# A minibinder for a gammaproteobacterial DUF815 domain

A tryptophan on a short strand marks this site on a DUF815 domain-containing protein from Gammaproteobacteria, with hydrophobic residues beside it and helices nearby. All structures and binding changes here were predicted by computation, not observed in experiments.

Target: IALSDRFGLWISFYPFTQDHFLAVVRHWVGVLAGQVGLQWEWSHDLEILAIRWALGRGNRNGRCAYQFARSWVGQQLLGAGQ

Starting binder: EESFSEEEFKELHRRFVREILEEVRLVLNGGGLSVKEILSQSKLHTRNESLKSEVEYIYKLALEETERIIEREQ

Backbone model:
Amino acid sequence: IALSDRFGLWISFYPFTQDHFLAVVRHWVGVLAGQVGLQWEWSHDLEILAIRWALGRGNRNGRCAYQFARSWVGQQLLGAGQ
Amino acid sequence: EESFSEEEFKELHRRFVREILEEVRLVLNGGGLSVKEILSQSKLHTRNESLKSEVEYIYKLALEETERIIEREQ
Repeated sequence: IALSDRFGLWISFYPFTQDHFLAVVRHWVGVLAGQVGLQWEWSHDLEILAIRWALGRGNRNGRCAYQFARSWVGQQLLGAGQ
Repeated sequence: EESFSEEEFKELHRRFVREILEEVRLVLNGGGLSVKEILSQSKLHTRNESLKSEVEYIYKLALEETERIIEREQ
């Protein structure tokens, strides 16, 4: 992030609860899937993938949720084209 | 005594508002948290102790401005 480069500065957001994180993930998956016409359902498997994604990054914030949603929808599109 | 030039002050303020606003917008649509709650989860970090007070002042102003922007959008 540009703020950290010159002055040793950064802004963080404390992690959401798991329920709030998953709500943000669900929202963004819905928005992104809708934009590309992807049929999808919220599922326990999707929740597990989102939780694992967040664990790998060490923070459950809005950016993390959005990045997961983009990655997951993109992967579904590749699978759908098969 | 170290301080930011007017130009640096404005640039940091603009960057702080941009970054905070991005996160708030990403989270609000998921529901469950108000703008004030999301902003209260924000924390500034710095390695530079000599500028800490001035950076914290700029950051506080950025939180206030972000809240005003979001409230106008709602």

The 74-residue binder laid its first helix across the site and paired its own strand with the target's. Each variant was built on the incumbent, the best design so far, and compared with it. Residues belong to the binder unless marked as the target's.

## 1. p.Glu23Trp and p.Gly30Phe

In the first helix, Glu23 touched target Phe13 and Asn61 and hydrogen-bonded to the backbone of target Gly62 and Arg63. Gly30 grazed target Ala23, Val24 and His27. With both mutations, predicted binding fell steeply. The variant could not be placed reliably, perhaps because tryptophan cannot mimic the carboxylate or because the rings lacked room.

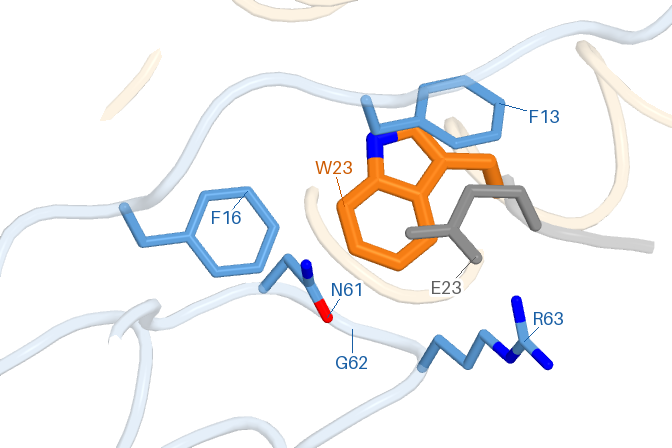
Close-up of p.Glu23Trp near target Phe13, Gly62 and Arg63, with the old side chain gray, the new one orange and target residues blue. Throughout, dashed lines are the polar contacts of just the one model drawn; some don't hold up in repeat predictions, and the text doesn't count them.

## 2. p.Arg15Glu and p.Lys43Arg

Helical Arg15 rested against target Leu3, and strand residue Lys43 paired with target Ser12 through its backbone. According to the prediction, these mutations made the binder far better at holding the target, and the variant became the incumbent. Glu15 hydrogen-bonded to target Ser4, Arg43 kept the pairing, and Glu8 and Leu12 gained contact with target Leu3 and Ser4, respectively. A carboxylate plausibly suits the start of this target helix, although neither mutation was tried alone.

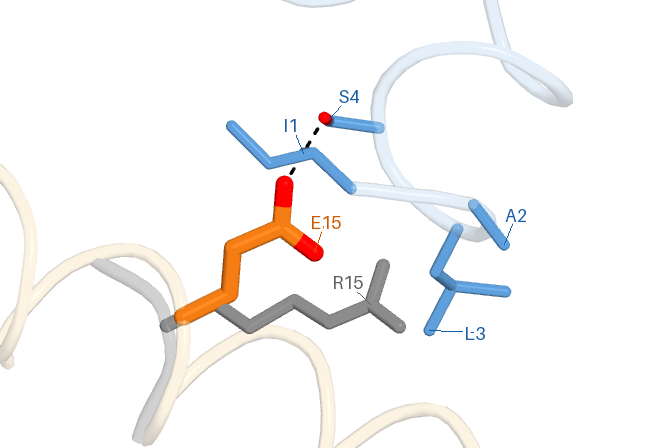
p.Arg15Glu beside target Leu3 and Ser4.

## 3. p.Glu19Arg, p.Gly30Ala and p.Gln41Ser

Glu19 hardly reached target Ile11, Gly30 skimmed the target's surface, and Gln41, in the second helix, made a backbone bond with target Tyr14. Introducing these mutations raised predicted affinity, and all were carried forward. Arg19 lay against target Phe13 and Arg63, despite sharing the latter's charge. Ala30 met target Val24 and His27, Ser41 kept the backbone bond and nestled against target Tyr14, and Asn29 gained a hydrogen bond to target His27. Closer packing probably helped.

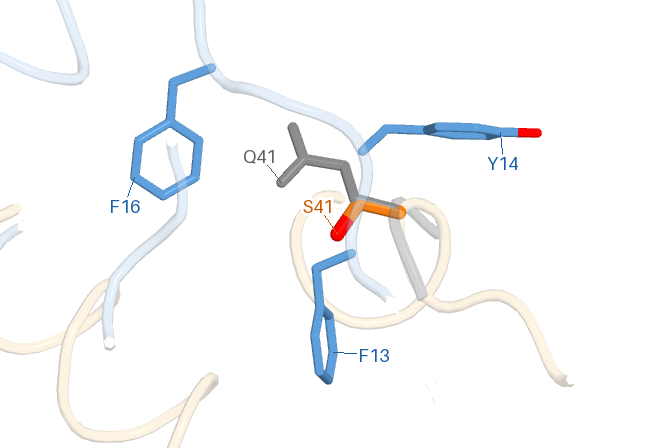
p.Gln41Ser beside target Phe13, Tyr14 and Phe16.

## 4. p.Asn29Ala, p.Thr46Val and p.Tyr59Phe

Asn29 bonded to target His27 and touched target Trp28. Strand residue Thr46 brushed target Gly8 and Leu9, while Tyr59, in the third helix, contacted target Ile11. Predicted affinity showed little departure from the incumbent, which was retained. Ala29 still touched its partners and bonded to target His27 through its backbone, Val46 reached target Leu9, and Phe59 stayed on target Ile11. The lost polar groups seemed dispensable, unless opposing effects cancelled.

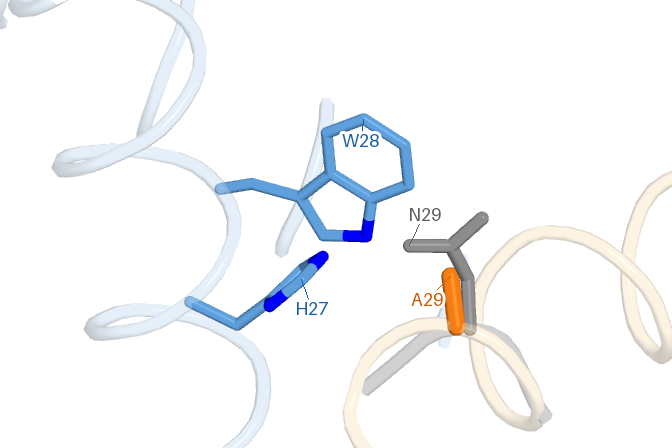
p.Asn29Ala beside target His27 and Trp28.

## 5. p.Glu15Tyr and p.Tyr59Phe

In the incumbent, Glu15 hydrogen-bonded to target Ser4 and to the backbone of target Leu3 and Ser4. Tyr59 leaned on target Ile11. The mutations left the modelled hold much looser. Tyr15 touched target Ser4 without those bonds, and nearby packing was lost. Phe59 kept its contact and had been tolerated in variant 4, so losing Glu15 was the likelier cause.

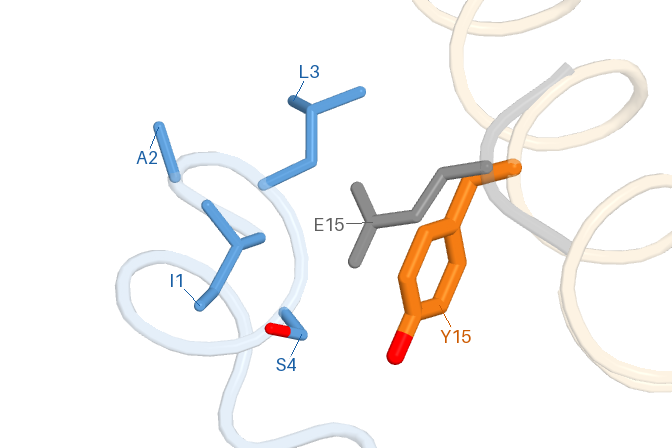
p.Glu15Tyr beside target Leu3 and Ser4.

## 6. p.Glu23Ala, p.Leu26Met and p.Ala30Tyr

Glu23 bonded to the target backbone, Leu26 sat among target Trp28, Gly62, Arg63 and Tyr66, and Ala30 met target Val24 and His27. With these mutations present, computed binding appeared greatly diminished. No dependable complex emerged. Alanine cannot make the carboxylate's bonds and tyrosine may have crowded position 30, but the effects could not be separated.

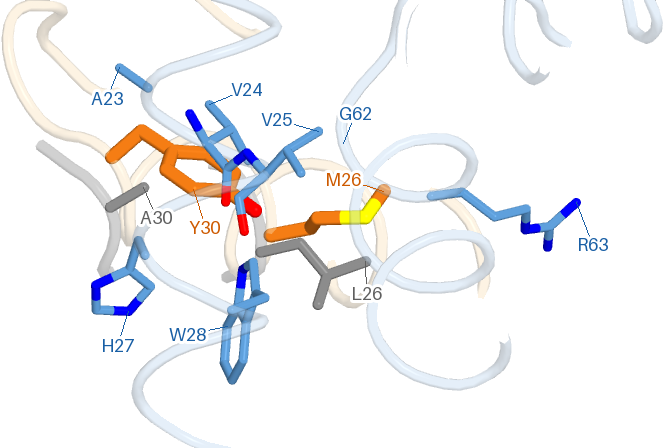
p.Ala30Tyr and p.Leu26Met near target Val24, His27 and Trp28, with the variant laid onto the earlier design's pose.

## 7. p.Glu11Leu and p.Leu26Gln

Helical Glu11 touched target Leu3, and Leu26 occupied the pocket lined by target Trp28 and Tyr66. Predicted binding dropped sharply when both were changed. Leu11 kept its contact. Gln26 stayed in the pocket and bonded to the backbone of target Arg63, but Asn29 lost its bond to target His27. A polar amide may be a poor substitute for leucine between aromatic rings.

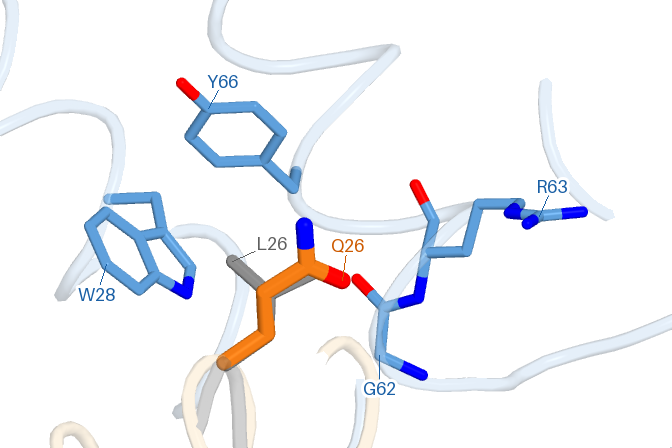
p.Leu26Gln among target Trp28, Gly62, Arg63 and Tyr66.

## 8. p.Glu15Leu and p.Arg47Phe

Glu15 bonded to target Leu3 and Ser4. Arg47, just past the strand, paired with the backbone of target Gly8 and lay against target Trp10. The prediction made this variant far worse at holding the target. Its placement was uncertain. Leucine cannot accept hydrogen bonds with its side chain, and phenylalanine may have suited the tryptophan less well than a flexible cation did.

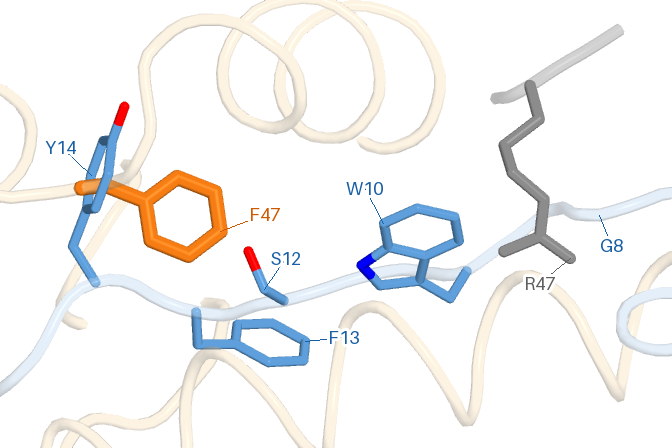
p.Arg47Phe near target Gly8 and Trp10, with the variant laid onto the earlier design's pose.

## 9. p.Glu11Leu, p.Ile20Tyr and p.Glu23Asp

Along the first helix, Glu11 touched target Leu3, Ile20 met target Ile11, and Glu23 reached the backbone of target Gly62 and Arg63. Introducing the mutations greatly lowered predicted affinity. The binding arrangement was unresolved. Aspartate keeps the charge but may be too short, and tyrosine may have overfilled position 20.

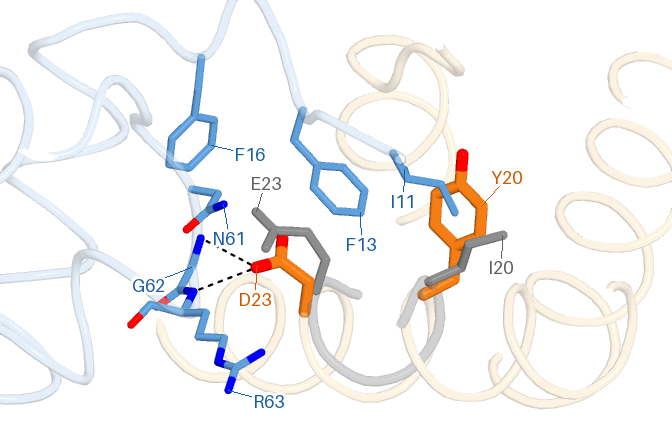
p.Glu23Asp and p.Ile20Tyr near target Ile11, Phe13, Gly62 and Arg63.

## 10. p.Arg43Met and p.Val55Leu

Besides pairing with target Ser12, the incumbent's Arg43 touched and hydrogen-bonded to target Tyr14. Val55, in the third helix, contacted target Leu9. Computed affinity showed a large decline. Met43 kept only the pairing. Leu55 still met target Leu9, but Leu12 and Ile20 lost packing while Phe16 and Arg19 gained some. Losing the tyrosine contact, or displacement by the larger leucine, could explain the drop.

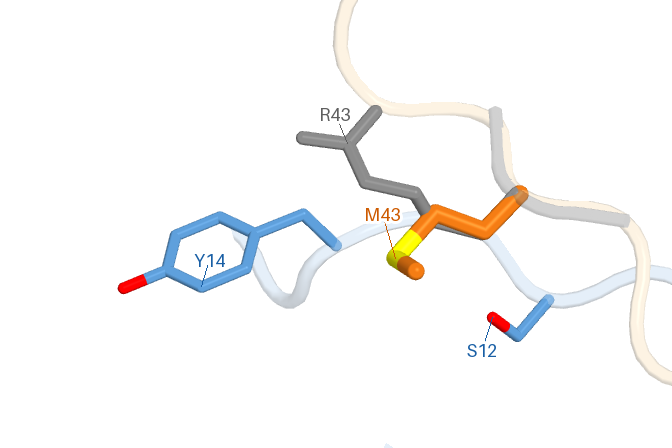
p.Arg43Met beside target Ser12 and Tyr14.

## 11. p.Phe4Leu, p.Glu23Ile and p.Ser42Arg

Loop residue Phe4 met target Phe7, Glu23 bonded to the target backbone, and strand residue Ser42 sat against target Phe13. The mutations left the predicted hold far looser. The variant had no trustworthy position on the target. Isoleucine lacks the carboxylate, though a lost aromatic contact or crowding at position 42 may also have mattered.

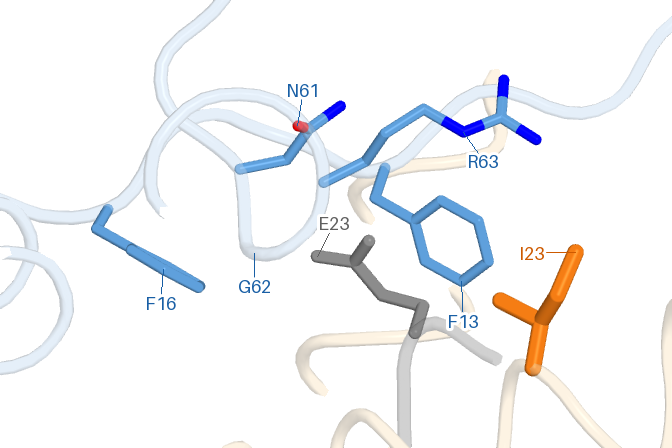
p.Glu23Ile near target Phe13, Gly62 and Arg63, with the variant laid onto the earlier design's pose.

## 12. p.Glu8Leu, p.Val27Leu and p.Leu44Phe

Helical Glu8 touched target Leu3 and Phe7, Val27 met target Phe16, and strand residue Leu44 grazed target Trp10 and Ile11. In their mutated forms, modelled binding appeared diminished. Leu27 additionally reached target Val24 and Gly62, and Phe44 met target Leu9. However, Leu8 left target Leu3, Phe4 left target Phe7, and the hold on target Ser4 weakened. These losses apparently outweighed the new packing.

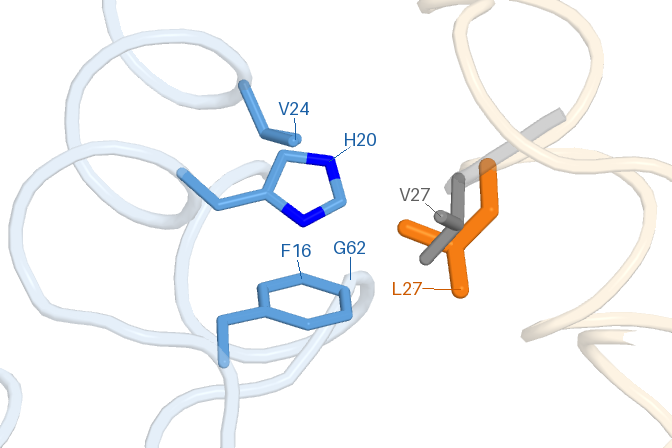
p.Val27Leu among target Phe16, Val24 and Gly62.

## 13. p.Leu26Phe and p.Leu44Ile

Leu26 filled the pocket at target Trp28 and Tyr66, whereas Leu44 scarcely met the target strand. Applying both mutations sent predicted binding far down. Phe26 kept the same partners and Ile44 remained peripheral, although Asn29 lost its bond to target His27. The contacts explained little, but a rigid ring may fit the pocket poorly.

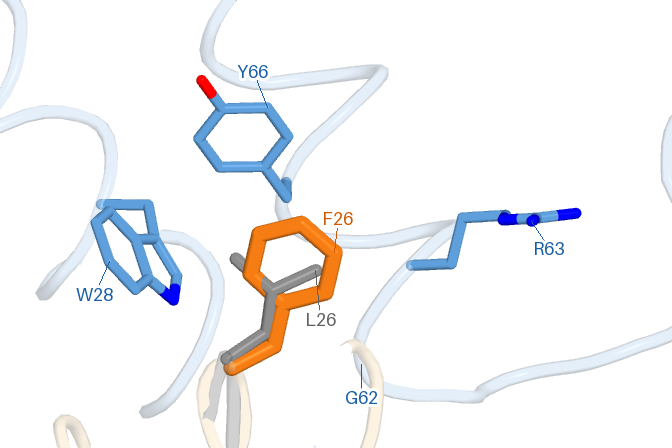
p.Leu26Phe among target Trp28, Gly62, Arg63 and Tyr66.

## 14. p.Phe16Trp, p.Arg19Glu and p.Arg43Ile

Helical Phe16 touched target Ile11, Arg19 lay against target Phe13 and Arg63, and Arg43 bonded to target Tyr14. By prediction, the variant was much worse at holding the target. Trp16 added contact with target Leu9, but Glu19 lost the arginine's contacts and Ile43 touched target Tyr14 without bonding. Glu22 also lost its salt bridge to target Arg63. The arginines' reach probably mattered more than matching that target residue's charge.

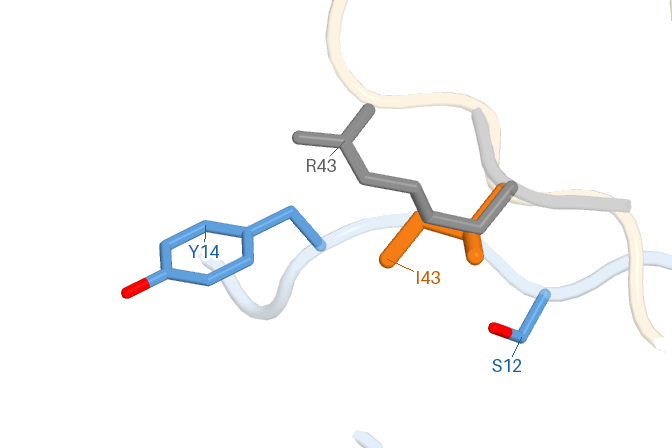
p.Arg43Ile beside target Ser12 and Tyr14.

## 15. p.Glu11Tyr and p.Ser42Tyr

Glu11 rested on target Leu3, and Ser42 on target Phe13. Introducing the tyrosines lowered predicted affinity substantially. Tyr11 largely left its partner, while Tyr42 stayed in contact. His45 and Thr46 gained strand contacts, but Glu8, Leu12 and Glu15 lost interactions with target Leu3 and Ser4. The added bulk may have shifted the binder.

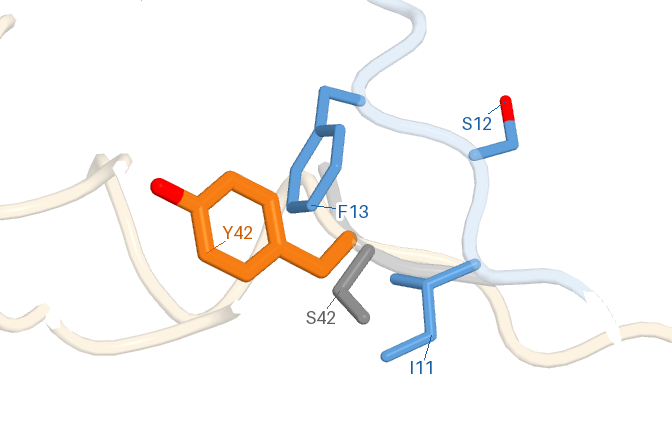
p.Ser42Tyr beside target Ile11, Ser12 and Phe13.

## 16. p.Glu15Leu, p.Ile20Tyr and p.Leu44Arg

Glu15 bonded to target Leu3 and Ser4, Ile20 touched target Ile11, and Leu44 brushed the target strand. Predicted affinity declined steeply from the incumbent's. The complex could not be modelled with confidence. Lost hydrogen bonds and crowding at position 20 were plausible causes, consistent with variants 8 and 9.

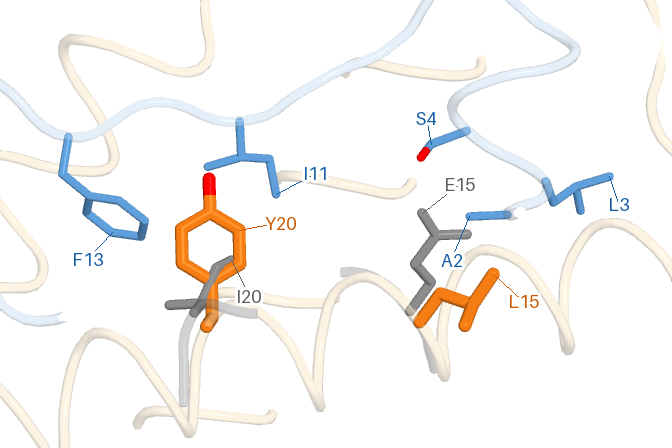
p.Glu15Leu and p.Ile20Tyr near target Leu3, Ser4 and Ile11, with the variant laid onto the earlier design's pose.

## 17. p.Glu11Arg, p.Glu23Pro and p.Arg43Lys

Glu11 contacted target Leu3, Glu23 bonded to target Gly62 and Arg63, and Arg43 engaged target Ser12 and Tyr14. The mutations left the computed hold far looser. No reliable arrangement was found. Proline removes the carboxylate and probably distorts the helix, though the other mutations may have contributed.

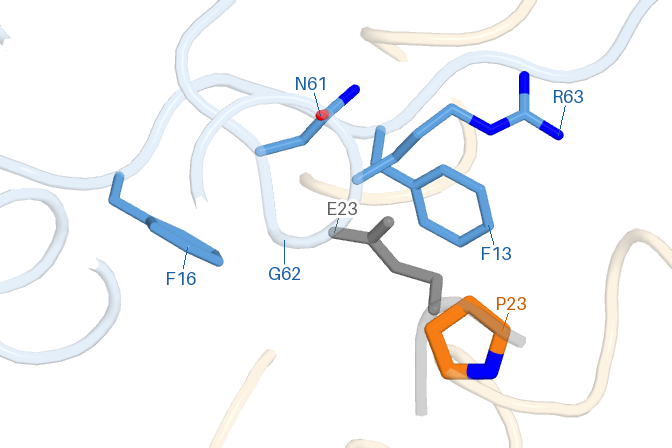
p.Glu23Pro near target Phe13, Gly62 and Arg63, with the variant laid onto the earlier design's pose.

## The resulting design

Variant 3 was the best overall, carrying p.Arg15Glu, p.Glu19Arg, p.Gly30Ala, p.Gln41Ser and p.Lys43Arg. Its interface was modelled confidently, and its predicted binding far exceeded the starting binder's.

Final binder: EESFSEEEFKELHREFVRRILEEVRLVLNAGGLSVKEILSSSRLHTRNESLKSEVEYIYKLALEETERIIEREQ

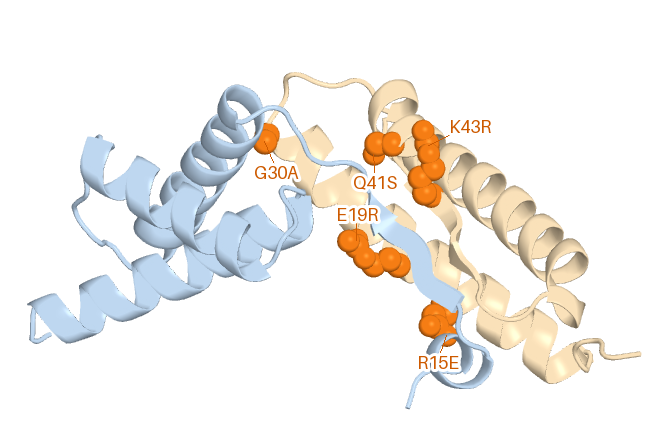
The whole final complex, with the target pale blue, the binder pale orange and side chains that differ from the start as orange spheres.

## What this target wants

The predictions favored glutamates at binder positions 15 and 23, bonding to the target backbone at Leu3 and Ser4 and at Gly62 and Arg63. Every variant replacing either glutamate fared far worse, though always with other mutations present.

They also favored backbone pairing from positions 41, 43, 45 and 47 to target Tyr14, Ser12, Trp10 and Gly8. Arginine suited positions 19 and 43, reaching target Phe13 and Tyr14, respectively. Leu26 suited the pocket at target Trp28 and Tyr66, while Leu12, Phe16, Ile20 and Val55 covered target Leu9 and Ile11. Small residues suited positions 30, 41 and 42.

The predictions argued against aromatic bulk at positions 20, 26, 30 and 42, a polar residue at 26, and hydrophobic replacements for the glutamates at 15 and 23 or for Arg43. Extra hydrophobic contact did not compensate when the existing hydrogen bonds were lost.